Client: The target is phosphoglycerate mutase from Bacillales.

Target sequence: MLLLILRHGQTEADILNVHEGRADYEMTETGHKQAKKMAQYISSKFNPNVVISSTMTRTKQTTEHIVKSLSTQVVYDQRLVEWNNGVLAGLKREEALKRYPMPPNGRPLTEAIEEGESELAFRHRVEEAIYEILEQYKDSDQILIVSHGGTISHLLNILLGYSITGGMIFPTADLGLHCIEIKEDKKIVRFLNYSLERFQ

Starting binder: SIEDLFGKFLENLQKEFPEDQVAFLTLELDEDNPSIELLAEEYLEEEYGPSEEELEEKRKVIESFLKEHGREDIFR

The two are predicted to dock like this:
């Protein structure tokens, strides 16, 4: 089984320099152009049996480009949405830093930001999602997941067997694509964070 | 463990190439036959793939890291 994991394209939040998370900004014109190119690449190199997308607007917009190039069923899974950043959502980064500074030693894993979710709760819902997806589609040759930077980092840590305290941050570019092959009881990282724009 | 080595390896690549994520690696997480391979060509787009110069630069960083950890044997 090939597991493809894709981050959505550039959004208006990037232009406005605001915290995004659960703030539901749309993709920019650039984001749409990048998504169209990546959709063409995916259809030329892969053949996903199912596309499983986060329910946020930016991932739905990315997924729409993908399914134009593929005759594949789409499933939406709310557990794949970005970190619930609570009171940060939609704030300019400079304002957020003044009003809600990061604690000196970071936020405890069990502590939620106001109106948000803790890192532990975030990882838990991502674990539930990926374990149920892999069981439900265990006979599929290829699965494509469309999600967000924070969620993708947890997906990769979970898939590679890292604990919440022992893992690393896996950054993903706009329209960055990861490919993990699951073969019996082995996992093979085929590539991480492949972006068509990075090599131009 | 091999997982710990790969974690440190990926962190080292991120430090050496901070604006670029590690794209062209095959990592086999098998305790019995682990491997690192530079470039999975079957997945690269011809127009958007890495240059020979970029590959050579990455190869040198990988070789240096594996030499420091006594695991040159897993680089393919």
């Amino acid at each position: 089984m090939l597991l493809l994991i894709l981050r959505h394209g550039q959004t208006e939040a990037d232009i406005l320099n605001v915290h995004e998370g659960r703030a539901d900004y749309e993709m920019t014109e650039t984001g749409h152009k990048q998504a169209k190119k990546m959709a063409q690449y995916i259809s030329s190199k892969f053949n996903p049996n199912v596309v499983i997308s986060s329910t946020m607007t930016r991932t739905k917009q990315t997924t729409e480009h993908i399914v134009k190039s593929l005759s594949t069923q789409v499933v939406y899974d709310q557990r794949l949405v970005e970190w619930n950043n609570g009171v940060l959502a939609g704030l300019k980064r400079e304002e957020a830093l003044k009003r809600y500074p990061m604690p000196p030693n970071g936020r405890p894993l069990t502590e939620a930001i106001e109106e948000g979710e803790s890192e532990l709760a975030f990882r838990h819902r991502v674990e539930e999602a990926i374990y149920e997806i892999l069981e439900q589609y265990k006979d599929s040759d290829q699965i494509l997941i469309v999600s967000h930077g924070g969620t993708i980092s947890h997906l990769l840590n979970i898939l590679l067997g890292y604990s919440i305290t022992g893992g690393m941050i896996f950054p993903t570019a706009d329209l960055g694509l990861h490919c993990i092959e699951i073969k019996e009881d082995k996992k093979i990282v085929r590539f991480l964070n492949y972006s068509l724009e990075r090599f131009q | 463990s091999i997982e710990d080595l790969f974690g440190k390896f990926l962190e080292n690549l991120q430090k050496e190439f901070p604006e670029d994520q590690v794209a062209f690696l095959t990592l086999e997480l098998d305790e019995d036959n682990p491997s690192i391979e530079l470039l999975a060509e079957e997945y690269l787009e011809e127009e958007y793939g890495p240059s020979e110069e970029e590959l050579e630069e990455k190869r040198k960083v990988i070789e240096s890291f594996l030499k420091e950890h006594g695991r040159e044997d897993i680089f393919r």

Consultant: All structures and binding outcomes here are computed predictions, not measurements.

Client: The first mutant changes L to S at position 25, where the binder's strand lightly touches target V189, R190 and F191. What happens?

Consultant: It is predicted to diminish binding sharply, and no reliable bound arrangement emerges. Such light contacts hardly explain the loss; a bulky side chain may support the binder's own fold. The starting design remains the baseline.

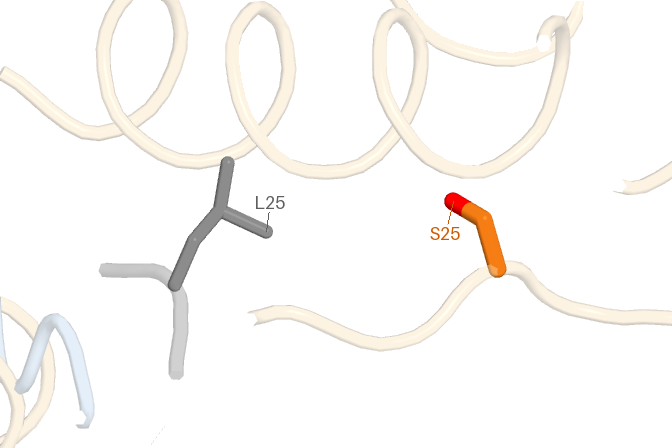
L to S at position 25, overlaid on the baseline pose, with the old side chain gray, the new orange, and no target residues (blue elsewhere) near enough to draw. In every panel, a dashed line is a polar contact in that particular model; the discussion ignores those that don't recur across predictions.

Client: What about V to G at position 22, a loop residue grazing target L192?

Consultant: The calculation favors it, making it the baseline. Glycine still grazes L192, while binder K58 no longer sits near the similarly charged target R198. A more flexible loop may relieve that repulsion.

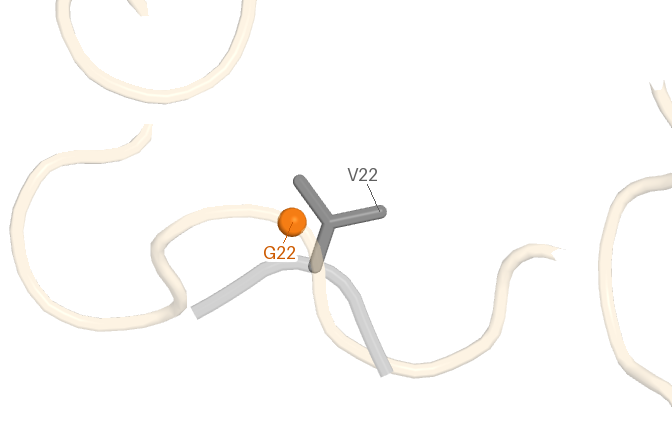
V to G at position 22.

Client: And L to E at position 44, which brushes target K45 and Y194?

Consultant: The modelled interaction gets much weaker, so leucine stays. The mutant has no dependable placement, perhaps because a charged carboxylate suits this partly aromatic surface poorly.

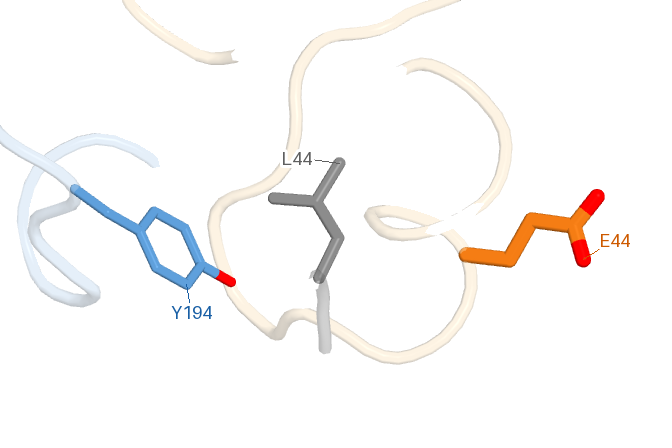
L to E at position 44, overlaid on the baseline pose beside target Y194.

Client: How does A to I at position 23 fare? The alanine just reaches target L192 and N193.

Consultant: It underperforms in silico and is dropped. Binder I23 and G22 gain backbone hydrogen bonds with target L192 and N193 respectively, so the contacts offer no clear explanation. A branched side chain might strain the loop.

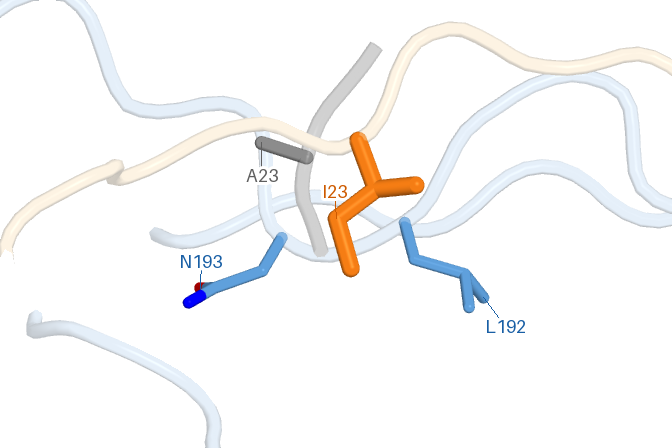
A to I at position 23, with target L192 and N193.

Client: Consider E to Q at position 3. This helix residue rests against target Y162 and shares a backbone hydrogen bond with it.

Consultant: That is predicted to boost binding and joins the baseline. Glutamine keeps those contacts and adds hydrogen bonds to the backbone of target L160 and G161, probably because its amide can donate hydrogens where glutamate cannot.

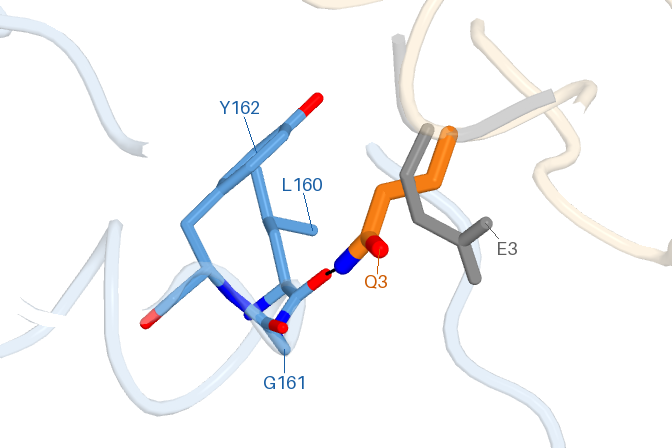
E to Q at position 3, with target L160, G161 and Y162.

Client: What of Q to M at position 21, which lies against target P171?

Consultant: The modelled interaction gets stronger, and the edit carries forward. Methionine settles against target M168, as does binder Q14, while binder D20 forms a salt bridge with target R198. Either the added packing or the charge pairing could contribute.

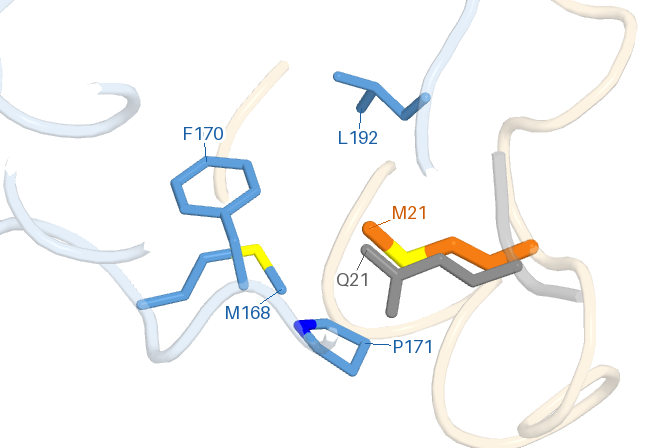
Q to M at position 21, with target M168, F170, P171 and L192.

Client: And F to P at position 24, whose ring nestles against target Y194 and F199?

Consultant: It is heavily disfavored by the calculation, so phenylalanine stays. Proline makes no lasting target contact. Losing the aromatic packing is the likely cost, and proline may also distort the backbone just before the strand.

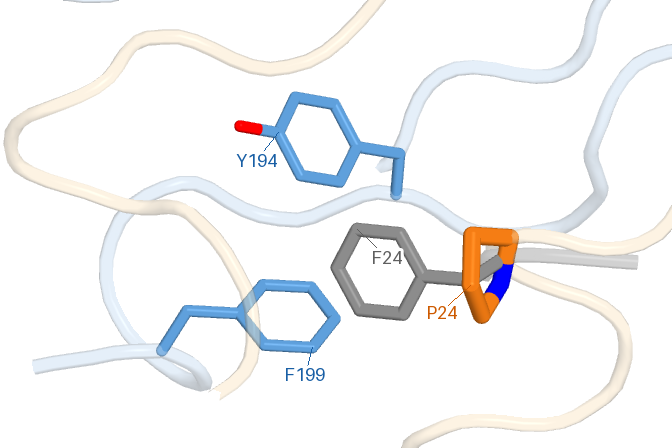
F to P at position 24, with target Y194 and F199.

Client: What does E to D at position 28 do? The glutamate skims target K187 and I188.

Consultant: It is predicted to be tolerated without real gain, so the baseline stands. Aspartate skims the same residues, suggesting that the acid's length matters little.

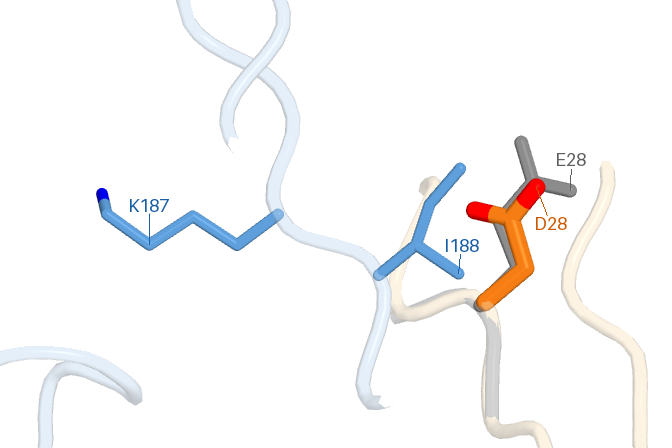
E to D at position 28, with target K187 and I188.

Client: How about M to Y at position 21, currently against target M168?

Consultant: This mutant outperforms the baseline in silico and replaces it. Tyrosine contacts target P171, L192 and N193 and hydrogen-bonds to the P171 backbone, while binder Q14 bonds to the backbone of target I169. A broad ring with a polar tip seems to suit this mix of nonpolar surface and exposed backbone.

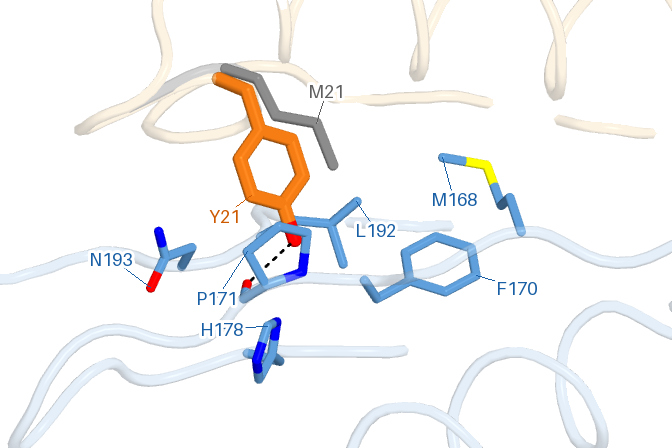
M to Y at position 21, with target residues including M168, P171, L192 and N193.

Client: And Y to L at position 21, where the ring meets target P171, L192 and N193?

Consultant: That is predicted to be very damaging, so tyrosine remains. Leucine keeps only the packing against P171, and binder L10 loses target L192. Hydrophobicity alone apparently cannot replace tyrosine's reach and hydroxyl.

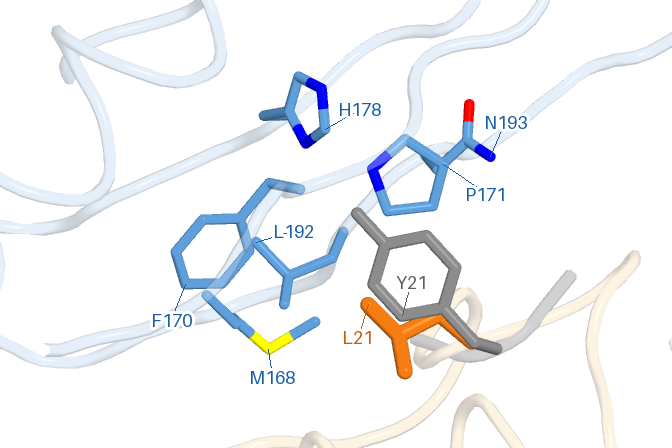
Y to L at position 21, with target residues including P171, L192 and N193.

Client: One mutant combines Q to M at position 3, E to F at position 11, D to E at position 30 and E to Q at position 45. On the target, the first old residue bonds to L160, G161 and Y162, the second touches M168, and the others form salt bridges with K186 and K45 respectively. What results?

Consultant: The combination is predicted to diminish binding greatly and is set aside. No trustworthy complex emerges. Methionine cannot donate glutamine's hydrogen bonds, and position 45 loses its charge, but no single edit can be blamed.

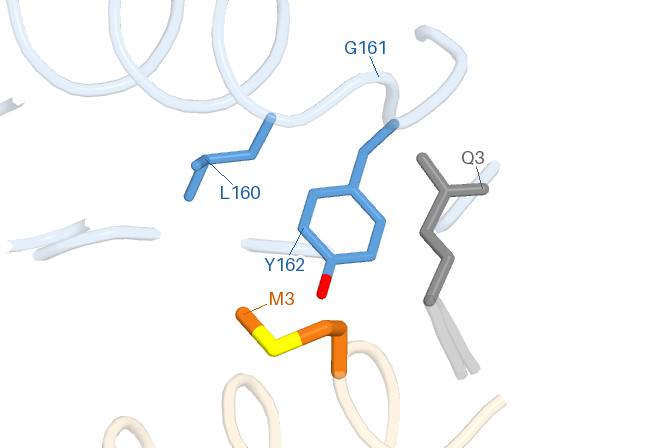
Q to M at position 3, with target L160, G161 and Y162.

Client: Another combines E to K at position 11, L to I at position 25, L to F at position 44 and G to R at position 49. Beforehand, the first lies against target M168, while the others graze target V189 through F191, K45 and F199 respectively. What results?

Consultant: Together they are predicted to be advantageous, and all enter the baseline. Binder K11 keeps M168 and hydrogen-bonds to the backbone of target G166, while binder F44 fits against target F191 and Y194. Positions 25 and 49 still make only glancing contact. The new bond and aromatic packing are plausible contributors, though neither is tested alone.

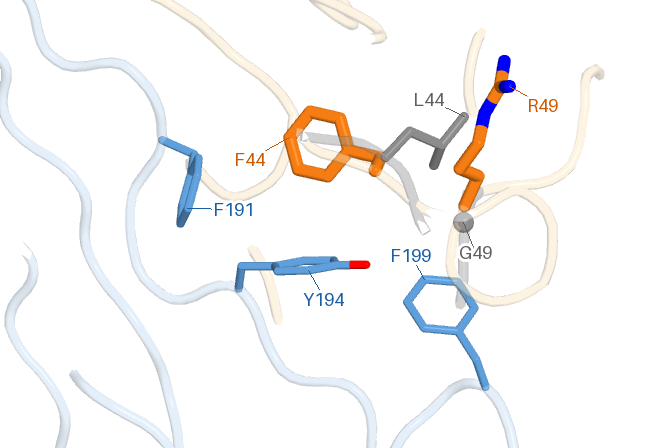
L to F at position 44 and G to R at position 49, with target F191, Y194 and F199.

Client: What about I to Y at position 25, still brushing target V189, R190 and F191?

Consultant: The modelled interaction is about as strong, and isoleucine stays. Tyrosine makes the same faint contacts. Since leucine, isoleucine and tyrosine are accommodated but serine is not, bulk may matter more than shape.

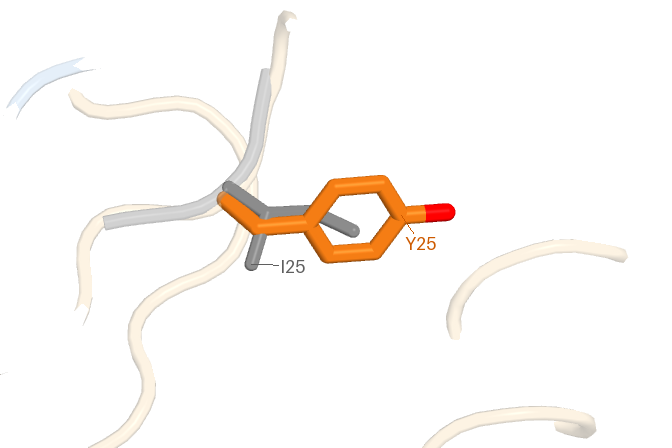
I to Y at position 25.

Client: And E to Y at position 42, which scarcely reaches target K45?

Consultant: The calculation has little preference, so the baseline holds. Tyrosine hardly reaches K45 either, suggesting a peripheral position.

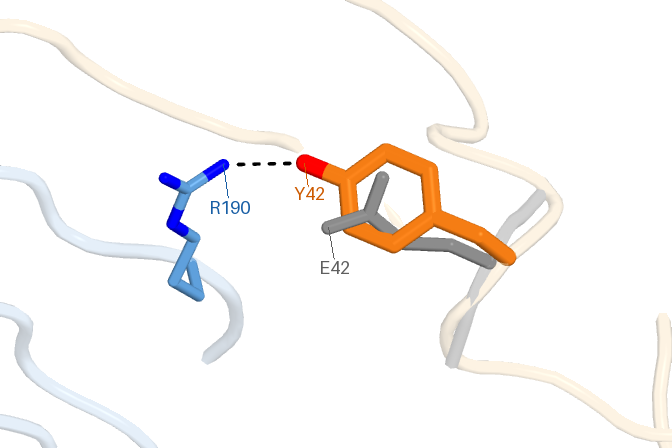
E to Y at position 42, with target R190.

Client: How does Q to R at position 3 compare, given glutamine's bonds to target L160, G161 and Y162?

Consultant: It performs about equally in silico, and glutamine is retained. Arginine loses the G161 hydrogen bond but keeps the others. Both side chains are donors, which may be what this site needs.

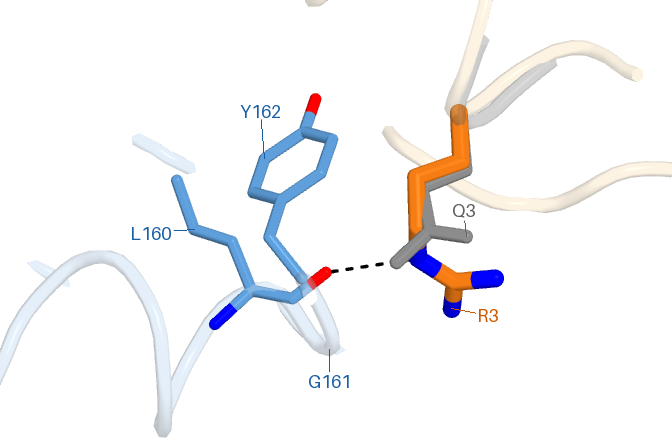
Q to R at position 3, with target L160, G161 and Y162.

Client: Take L to M at position 10, D to N at position 30, E to I at position 45 and E to S at position 54 together. The leucine contacts target M168, F170 and L192, and the acids pair with target K186, K45 and R198 respectively.

Consultant: This mutant is disfavored by the calculation and is not kept. Methionine retains only M168, and those salt bridges disappear, although positions 30 and 45 still touch the target. Reduced packing, lost charge pairing or both could be responsible.

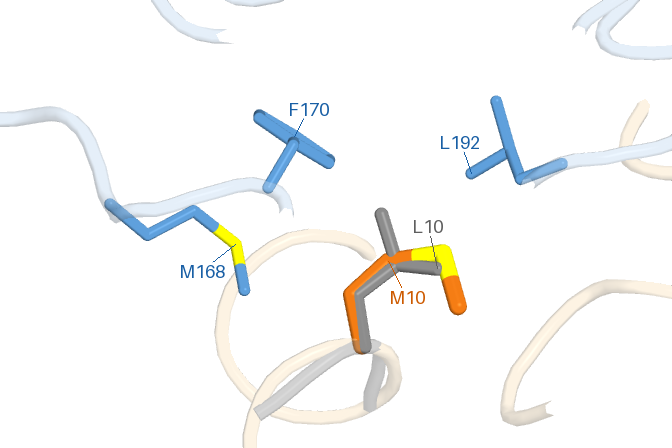
L to M at position 10, with target M168, F170 and L192.

Client: Which design ranks highest overall?

Consultant: The baseline carrying Q3, K11, Y21, G22, I25, F44 and R49. It far outperforms the start in silico, with a confidently predicted interface.

Its sequence: SIQDLFGKFLKNLQKEFPEDYGAFITLELDEDNPSIELLAEEYFEEEYRPSEEELEEKRKVIESFLKEHGREDIFR

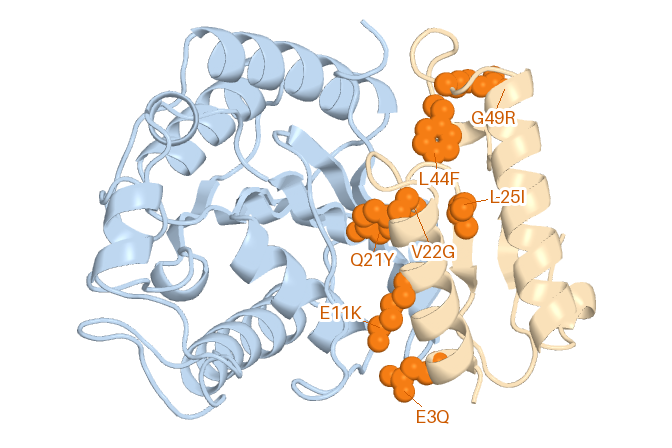
The final complex, with the target pale blue, the binder pale orange and side chains differing from the start as orange spheres.

Client: What does this target want from a binder?

Consultant: The predictions favor aromatic rings in the binder's loops: tyrosine at 21 against target P171, L192 and N193, phenylalanine at 24 against target Y194 and F199, and possibly phenylalanine at 44 against target F191 and Y194. They also favor a hydrogen-bond donor at 3, glycine at 22 and bulk at 25.

In the model, binder L27 and L29 pair through their backbones with target V189 and K187, while binder L10, Y43 and Y48 add packing. Acids at 20, 30, 45 and 54 meet the target's positive charges, though none is tested alone. The calculations argue against serine at 25, glutamate at 44, proline at 24, leucine at 21 and, less severely, isoleucine at 23.